The target is an N-acetyltransferase family protein, possibly a single domain of it, with this sequence: MTQGSVFIAENNGVVVGFANGGRERSGKYKSFDGELYSIYLLDEYQGMGFGKQLFMAVVEELKRLQFNSFLVLVLKDNQARSFYESMGARHVDSIEVDIAGKKLTELVYGWEHINGHI

The starting nanobody, numbered sequentially along the chain, is: QVQLQESGGGLVQAGGSLRLSCAASGSLFSFATLGWYRQAPGKEREFVATINRRRITNYADSVKGRFTISRDNAKNTVYLQMNSLKPEDTAVYYCAVGLGEFLTRPYEVDYWGQGTQVTVSS

Predicted starting complex, target first:
Amino acid sequence: MTQGSVFIAENNGVVVGFANGGRERSGKYKSFDGELYSIYLLDEYQGMGFGKQLFMAVVEELKRLQFNSFLVLVLKDNQARSFYESMGARHVDSIEVDIAGKKLTELVYGWEHINGHI
Amino acid sequence: QVQLQESGGGLVQAGGSLRLSCAASGSLFSFATLGWYRQAPGKEREFVATINRRRITNYADSVKGRFTISRDNAKNTVYLQMNSLKPEDTAVYYCAVGLGEFLTRPYEVDYWGQGTQVTVSS
């Protein structure tokens, strides 16, 4: 059972961020092979190109696994939405999730032709 | 790689308390979302409590007000304080770790612990 691949960003030996991705996990989106599970940077390291580098590391791993498409789930109010849009994502779906009694909106963003586009 | 070691399970009378601990290895602990799941005999594994990297917590409705999750990043440890225990809390409790923001669905769990038995007698 693969847990996906993790890529780490370091500055002077200190972990400042990470990203991971692998096979699409939910089973609800049959036209999408892969998934970006998470991407995270410490606030003080944002805007320096680390995010794009981590994102591309995941994309290259998905290409190595012979996936041609992938998605990411992001909460509606998460500022990461604009980053995904700038990387060429398209809005695919909106879903309501219950997390500990709170109803939140998750957005599904996707890339459909990563070997031809990215 | 993450290794997880639970402790603190056991037998307790209804109304009693237990504190579960889970020690984790790995350099990404402070970035991770941590949680506890449980599985009673004949039932599916269910979410109990989670705490993300910013210490925002979520609880299953069945444990709200009775259980408290916390984390100690200096010790790479997550805790579950269980108060006012009921026989229906009897289950194997699993430590769970994930790198995403949420950990309330089993497929979001990247690493599972081995489990610790909690038995609440009436």
């Amino acid at each position: 059972m693969t847990q996906g691949s993790v890529f780490i960003a370091e500055n002077n030996g200190v972990v400042v961020g990470f990203a991971n991705g692998g096979r699409e996990r939910s089973g609800k989106y049959k036209s999408f092979d892969g998934e970006l599970y998470s991407i995270y940077l410490l606030d003080e390291y944002q805007g320096m190109g680390f995010g794009k580098q981590l994102f591309m590391a995941v994309v290259e791993e998905l290409k190595r696994l012979q996936f041609n498409s992938f998605l990411v789930l992001v909460l509606k109010d998460n500022q990461a939405r604009s980053f995904y849009e700038s990387m060429g994502a398209r809005h695919v779906d909106s879903i309501e999730v219950d997390i500990a009694g709170k109803k939140l909106t998750e957005l599904v963003y996707g890339w459909e032709h990563i070997n031809g586009h990215i | 790689q993450v290794q997880l070691q639970e402790s603190g399970g056991g037998l307790v009378q209804a109304g009693g308390s237990l504190r579960l601990s889970c020690a984790a290895s790995g350099s990404l602990f402070s970035f991770a979302t941590l949680g506890w799941y449980r599985q009673a005999p004949g039932k599916e594994r269910e979410f109990v409590a989670t705490i993300n990297r910013r210490r925002i917590t979520n609880y299953a409705d069945s444990v709200k007000g009775r259980f408290t999750i916390s984390r100690d990043n200096a010790k790479n440890t997550v805790y579950l304080q269980m108060n006012s225990l009921k026989p229906e809390d009897t289950a194997v409790y699993y430590c769970a770790v994930g790198l995403g923001e949420f950990l309330t669905r089993p497929y979001e769990v990247d690493y599972w612990g081995q489990g610790t038995q909690v038995t609440v007698s009436s």

All structures and effects on binding described here are computed predictions rather than laboratory measurements.

The Glu108Ala variant, set against the starting nanobody, is predicted to be a stronger binder. Glu108, in CDR3, only grazes the target's Arg25, and alanine does the same, so the contacts at this position do not explain the gain. Elsewhere, the binder's Leu28 comes to rest against the target's Phe18. A smaller side chain may let the binder settle more comfortably. This variant becomes the parent sequence.

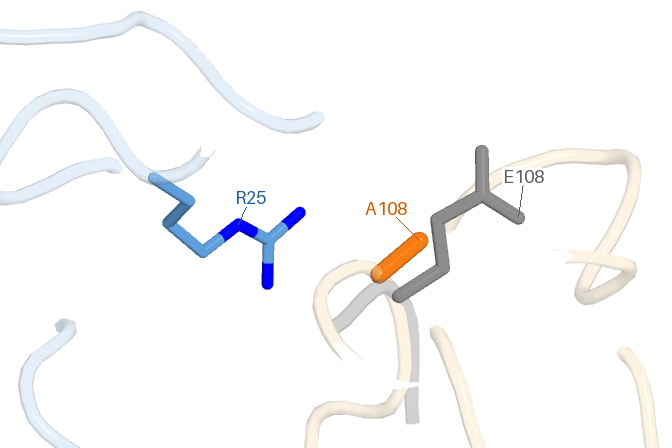
Glu108Ala beside the target's Arg25, with the old side chain in gray, the new one in orange and target residues in blue. Only one of the repeated predictions is pictured each time, with dashes for its possible hydrogen bonds; only those that persist from model to model count as bonds in the text.

Phe102Ile is evaluated next, and it greatly helps predicted binding. In the parent, this CDR3 phenylalanine lies against the target's Ile99, whereas isoleucine meets both Val97 and Ile99. A branched aliphatic side chain seems to fit these hydrophobic strand residues better than a flat ring. The binder's Asn58 also gains contact with Ile99 and a hydrogen bond to the backbone of the target's Ala100, while the binder's Gly100 loses its backbone hydrogen bond to the target's Ser38. The mutation joins Glu108Ala in the parent sequence.

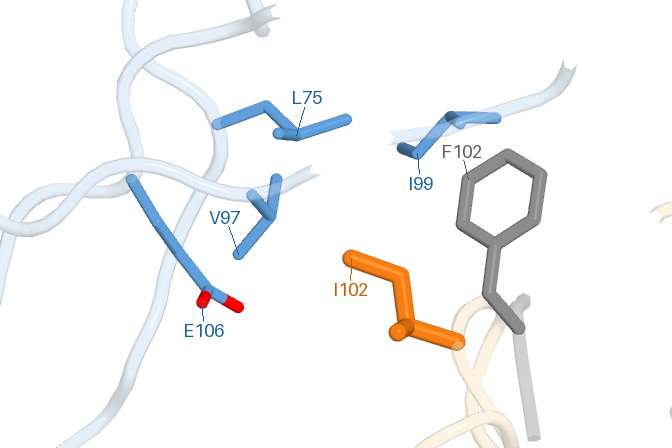
Phe102Ile with the target's Leu75, Val97, Ile99 and Glu106.

Carrying Asp110Tyr, the nanobody is predicted to bind the target far less readily. Asp110, in CDR3, forms a hydrogen bond with the target's Asn20 and a salt bridge with its Arg25. Tyrosine is bulky and uncharged, so it cannot supply that salt bridge. The prediction gives it no reliable placement, which leaves the structural details uncertain. The parent keeps aspartate.

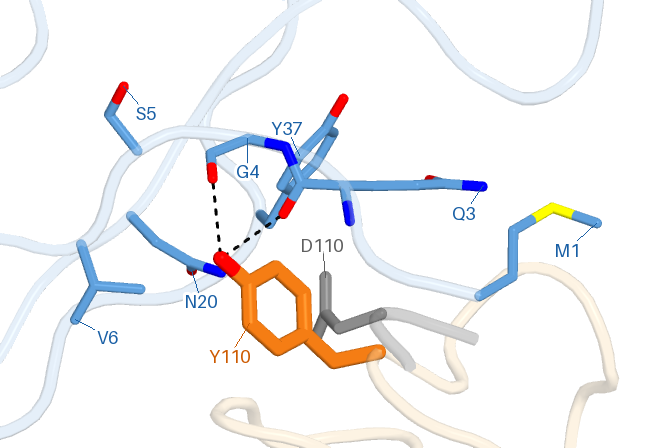
Asp110Tyr among target residues including Gln3, Val6, Asn20 and Tyr37.

With Asn58Met, the binder is expected to bind less tightly. Asn58, in CDR2, touches the target's Ile99 and hydrogen bonds to the backbone of Ala100, in the adjoining loop. Methionine lies against both residues but lacks the amide that makes the bond. Added nonpolar contact apparently does not make up for it, and the mutation is dropped.

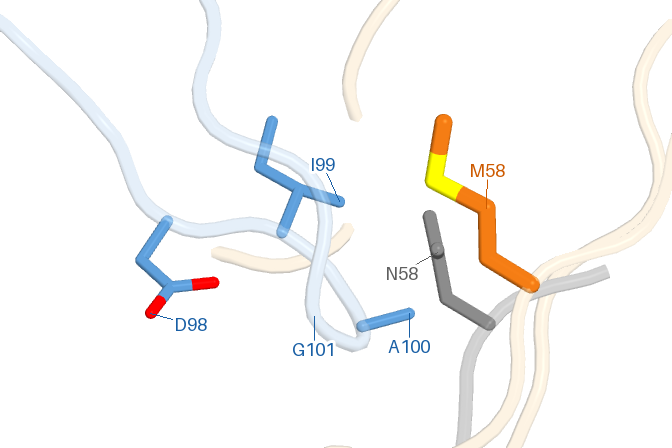
Asn58Met with the target's Asp98, Ile99, Ala100 and Gly101.

For binding to the target, Tyr107Val is predicted to be harmful. Tyr107, in CDR3, rests along the target's loop residues Arg25 and Ser26 and makes a backbone hydrogen bond to Arg25. Valine keeps the bond but loses the packing, probably because it is too short to lie along the arginine. The binder's Phe31 gains contact with the target's Leu42, but its Asp110 loses the hydrogen bond to Asn20. Tyrosine stays.

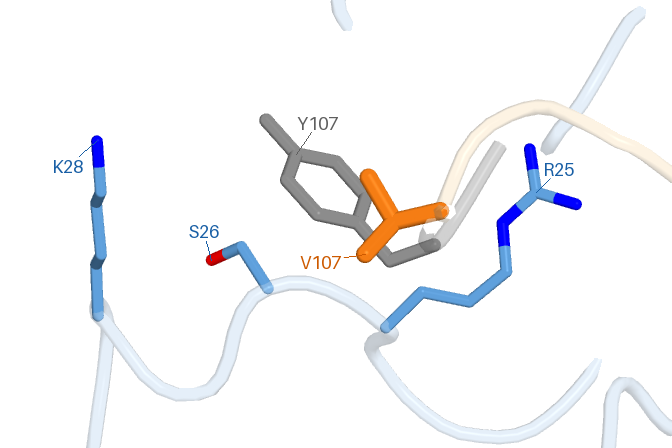
Tyr107Val beside the target's Arg25, Ser26 and Lys28.

The Leu28Pro variant likely binds far more loosely than the parent sequence. Leu28, in CDR1, sits against the target's Phe18, a strand residue, while proline makes no consistent contact with the target. Proline also restricts the backbone, so the large penalty may reflect a reshaped CDR1 as well as the missing hydrophobic contact. Leucine is retained.

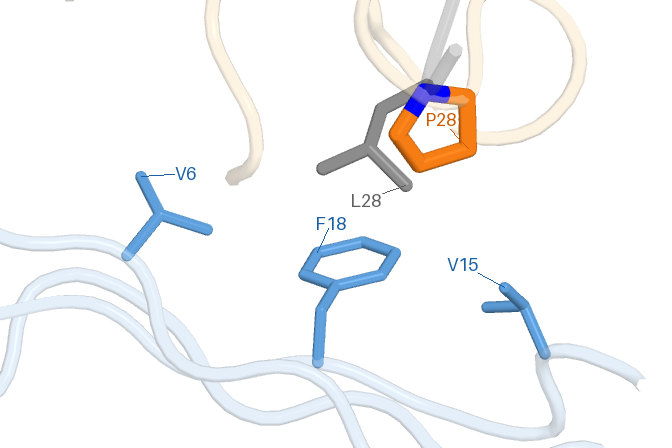
Leu28Pro near the target's Val6, Val15 and Phe18.

Compared with the parent sequence, the Tyr111Ala variant is a weaker binder in the prediction. Tyr111, at the end of CDR3, only brushes the target's Gln3 and Val6, and alanine has no lasting contact at all. The binder's Leu28 also loses its contact with Phe18. The ring may therefore matter mostly by supporting neighboring parts of the binder. The parent is unchanged.

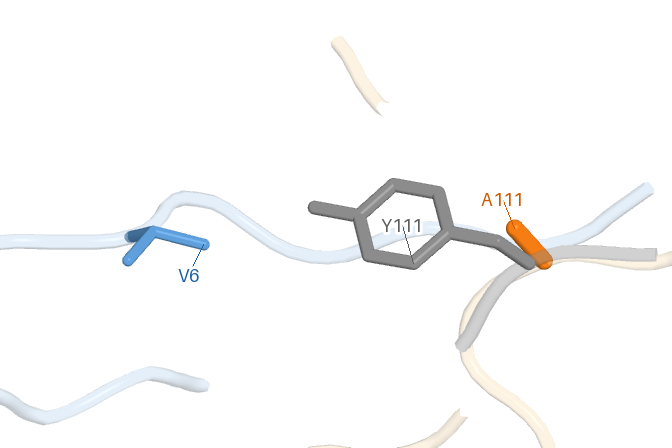
Tyr111Ala near the target's Val6.

When Asp110Gln is evaluated, it hurts predicted binding. Glutamine preserves the hydrogen bond to the target's Asn20, touches Gln3 and hydrogen bonds to that residue's backbone. Being neutral, however, it gives up the salt bridge with Arg25. The binder also loses the contact of Leu28 with Phe18 and the backbone hydrogen bond of Tyr107 to Arg25. The new interactions seem not to offset these losses, and aspartate remains.

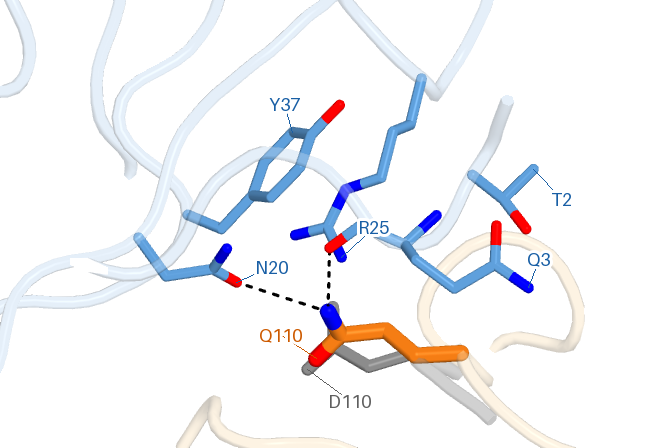
Asp110Gln with the target's Thr2, Gln3, Asn20, Arg25 and Tyr37.

Bearing Tyr107Glu, the nanobody is predicted to bind about as readily as before. Glutamate keeps both the backbone hydrogen bond and the packing against the target's Arg25, losing only the contact with Ser26. Taken with the valine result, this suggests that reaching along Arg25 matters more than having an aromatic ring. The negative charge may suit the arginine, although no salt bridge appears. With no clear gain, the parent keeps tyrosine.

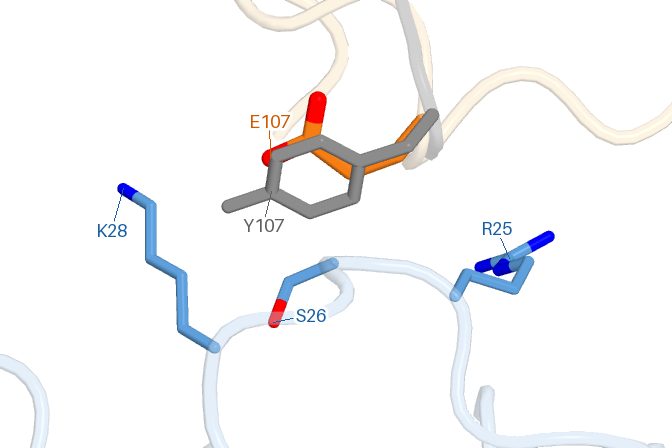
Tyr107Glu beside the target's Arg25, Ser26 and Lys28.

With Asp110Glu, binding is expected to be less tight. Glutamate retains the charge and the hydrogen bond to the target's Asn20, yet the salt bridge with Arg25 disappears. As with glutamine, the binder's Leu28 leaves Phe18 and its Tyr107 loses the backbone bond to Arg25. One extra methylene apparently misplaces the carboxylate, so length seems to count along with charge. The mutation is not kept.

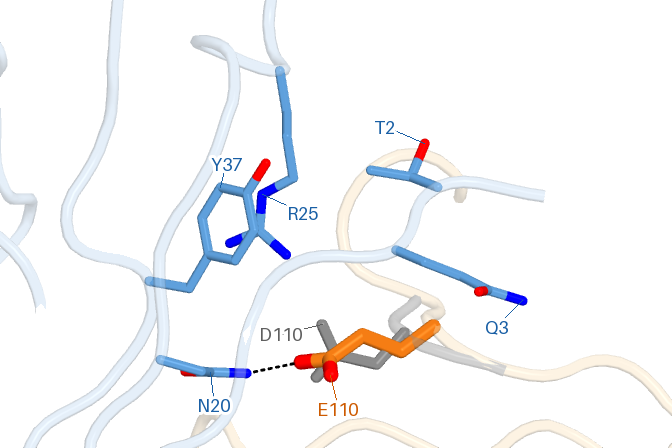
Asp110Glu with the target's Thr2, Gln3, Asn20, Arg25 and Tyr37.

Leu99Trp is predicted to be detrimental to binding. The binder's Leu99, in CDR3, nestles against the target's strand residues Val6, Phe18 and Asn20, and tryptophan touches the same ones. The losses fall on its neighbors, as the binder's Leu28 no longer meets Phe18 and Asp110 no longer bonds to Asn20. The large indole probably crowds a site that leucine already fills. Leucine stays.

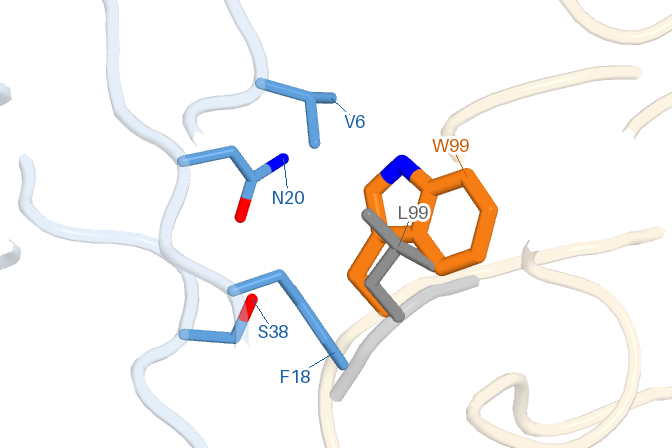
Leu99Trp with the target's Val6, Phe18, Asn20 and Ser38.

The Phe31Tyr variant is likely on par with the parent sequence. Phe31, in CDR1, lies against the target's Val15, Phe18 and Tyr40. Tyrosine preserves these contacts and adds a hydrogen bond to the backbone of Val15, while the binder's Trp112 picks up contact with the target's Met1. The new bond may only repay the cost of taking a hydroxyl out of water. Phenylalanine is retained.

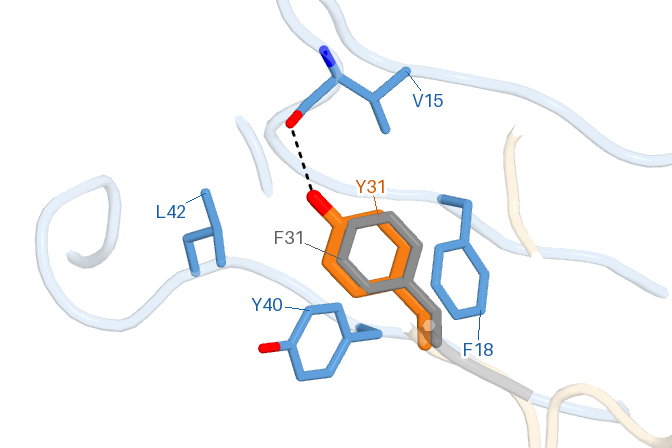
Phe31Tyr with the target's Val15, Phe18, Tyr40 and Leu42.

Relative to the parent sequence, the Asn58Tyr variant is predicted to be a much weaker binder. Like methionine, tyrosine touches the target's Ile99 and Ala100 but forfeits the hydrogen bond to the Ala100 backbone. The contacts alone do not explain the larger penalty, though a big, rigid ring may be harder to accommodate beside this loop. Asparagine remains.

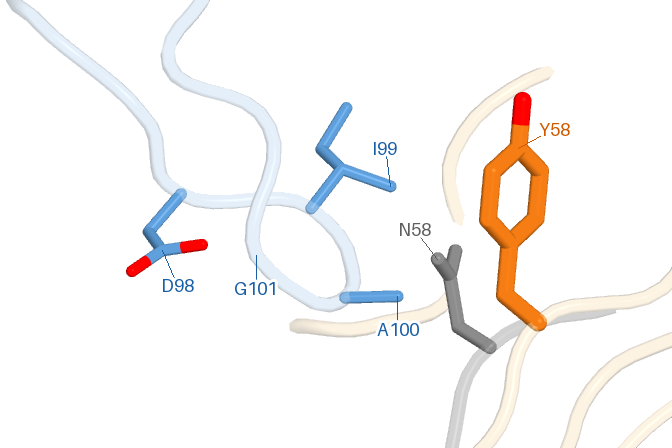
Asn58Tyr with the target's Asp98, Ile99, Ala100 and Gly101.

Evaluation of Ala108Gln shows a drop in predicted binding. Both side chains make only glancing contact with the target's Arg25, and the binder's Phe31 gains contact with Leu42, so no lost interaction accounts for the result. Since both glutamate and glutamine fare worse than alanine, size seems a likelier cause than charge. The parent keeps alanine.

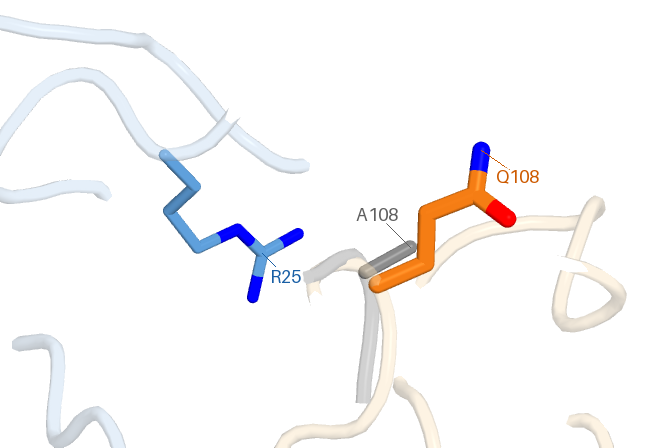
Ala108Gln beside the target's Arg25.

Given Ile102Thr, the nanobody is predicted to bind far less readily. Threonine is branched like isoleucine but smaller and polar, and it keeps contact with the target's Ile99 while losing Val97. The salt bridge between the binder's Arg105 and the target's Glu106 also breaks. New contacts, from the binder's Asn58 to Ala100 and a hydrogen bond from its Glu101 to the target's Asn78, do not appear to compensate. Both phenylalanine and threonine miss Val97, which points to that contact as important. Isoleucine stays.

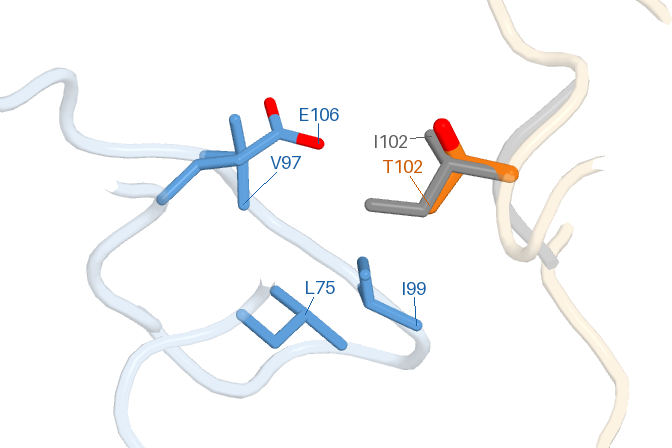
Ile102Thr with the target's Leu75, Val97, Ile99 and Glu106.

With Asn58His, the binder is expected to hold the target less tightly. Histidine touches the target's Ala100 but loses both the contact with Ile99 and the backbone hydrogen bond. Although its ring can form hydrogen bonds, it apparently cannot match the geometry of the asparagine amide. The parent sequence is unchanged.

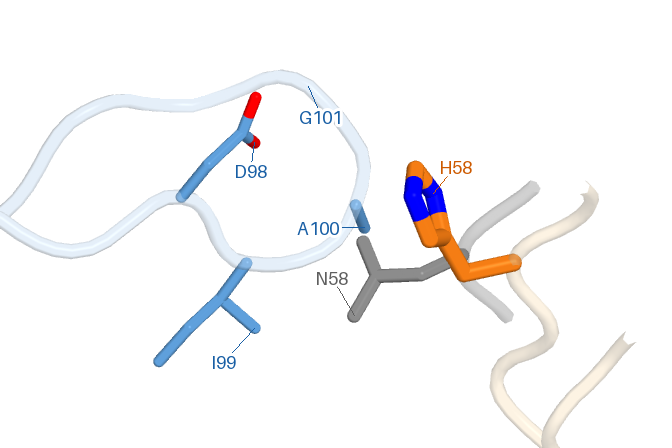
Asn58His with the target's Asp98, Ile99, Ala100 and Gly101.

The best design overall carries Phe102Ile and Glu108Ala. It is predicted to bind far better than the starting nanobody, and its interface is modelled with confidence. Its sequence is: QVQLQESGGGLVQAGGSLRLSCAASGSLFSFATLGWYRQAPGKEREFVATINRRRITNYADSVKGRFTISRDNAKNTVYLQMNSLKPEDTAVYYCAVGLGEILTRPYAVDYWGQGTQVTVSS

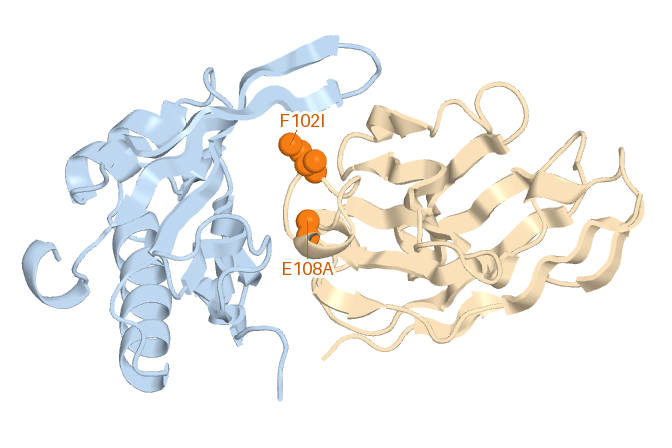
The whole final complex, with the target in pale blue, the binder in pale orange and the side chains of Ile102 and Ala108 as orange spheres.

For this target, the predictions favor well-fitted hydrophobic side chains on two patches. Around the target's Phe18, they favor leucine at binder positions 28 and 99 and an aromatic ring, phenylalanine or tyrosine, at 31, with Tyr111 retained nearby. Against the target's Val97 and Ile99, they favor isoleucine at binder position 102.

The polar contacts appear to need precise geometry. The predictions favor asparagine at binder position 58 for the backbone of the target's Ala100, and aspartate at 110 for its Asn20 and Arg25. Binder position 107 does best with a side chain that reaches along Arg25, such as tyrosine or glutamate, and 108 with a small one. The binder's Arg53, against the target's Tyr40, and Arg105, paired with its Glu106, also contribute contacts, though neither is varied here.

The predictions disfavor extra bulk at binder positions 58, 99, 108 and 110, proline at 28, shortened side chains at 107 and 111, and phenylalanine or threonine at 102. Above all, they favor preserving the existing network, since a mutation that adds a contact often costs another elsewhere.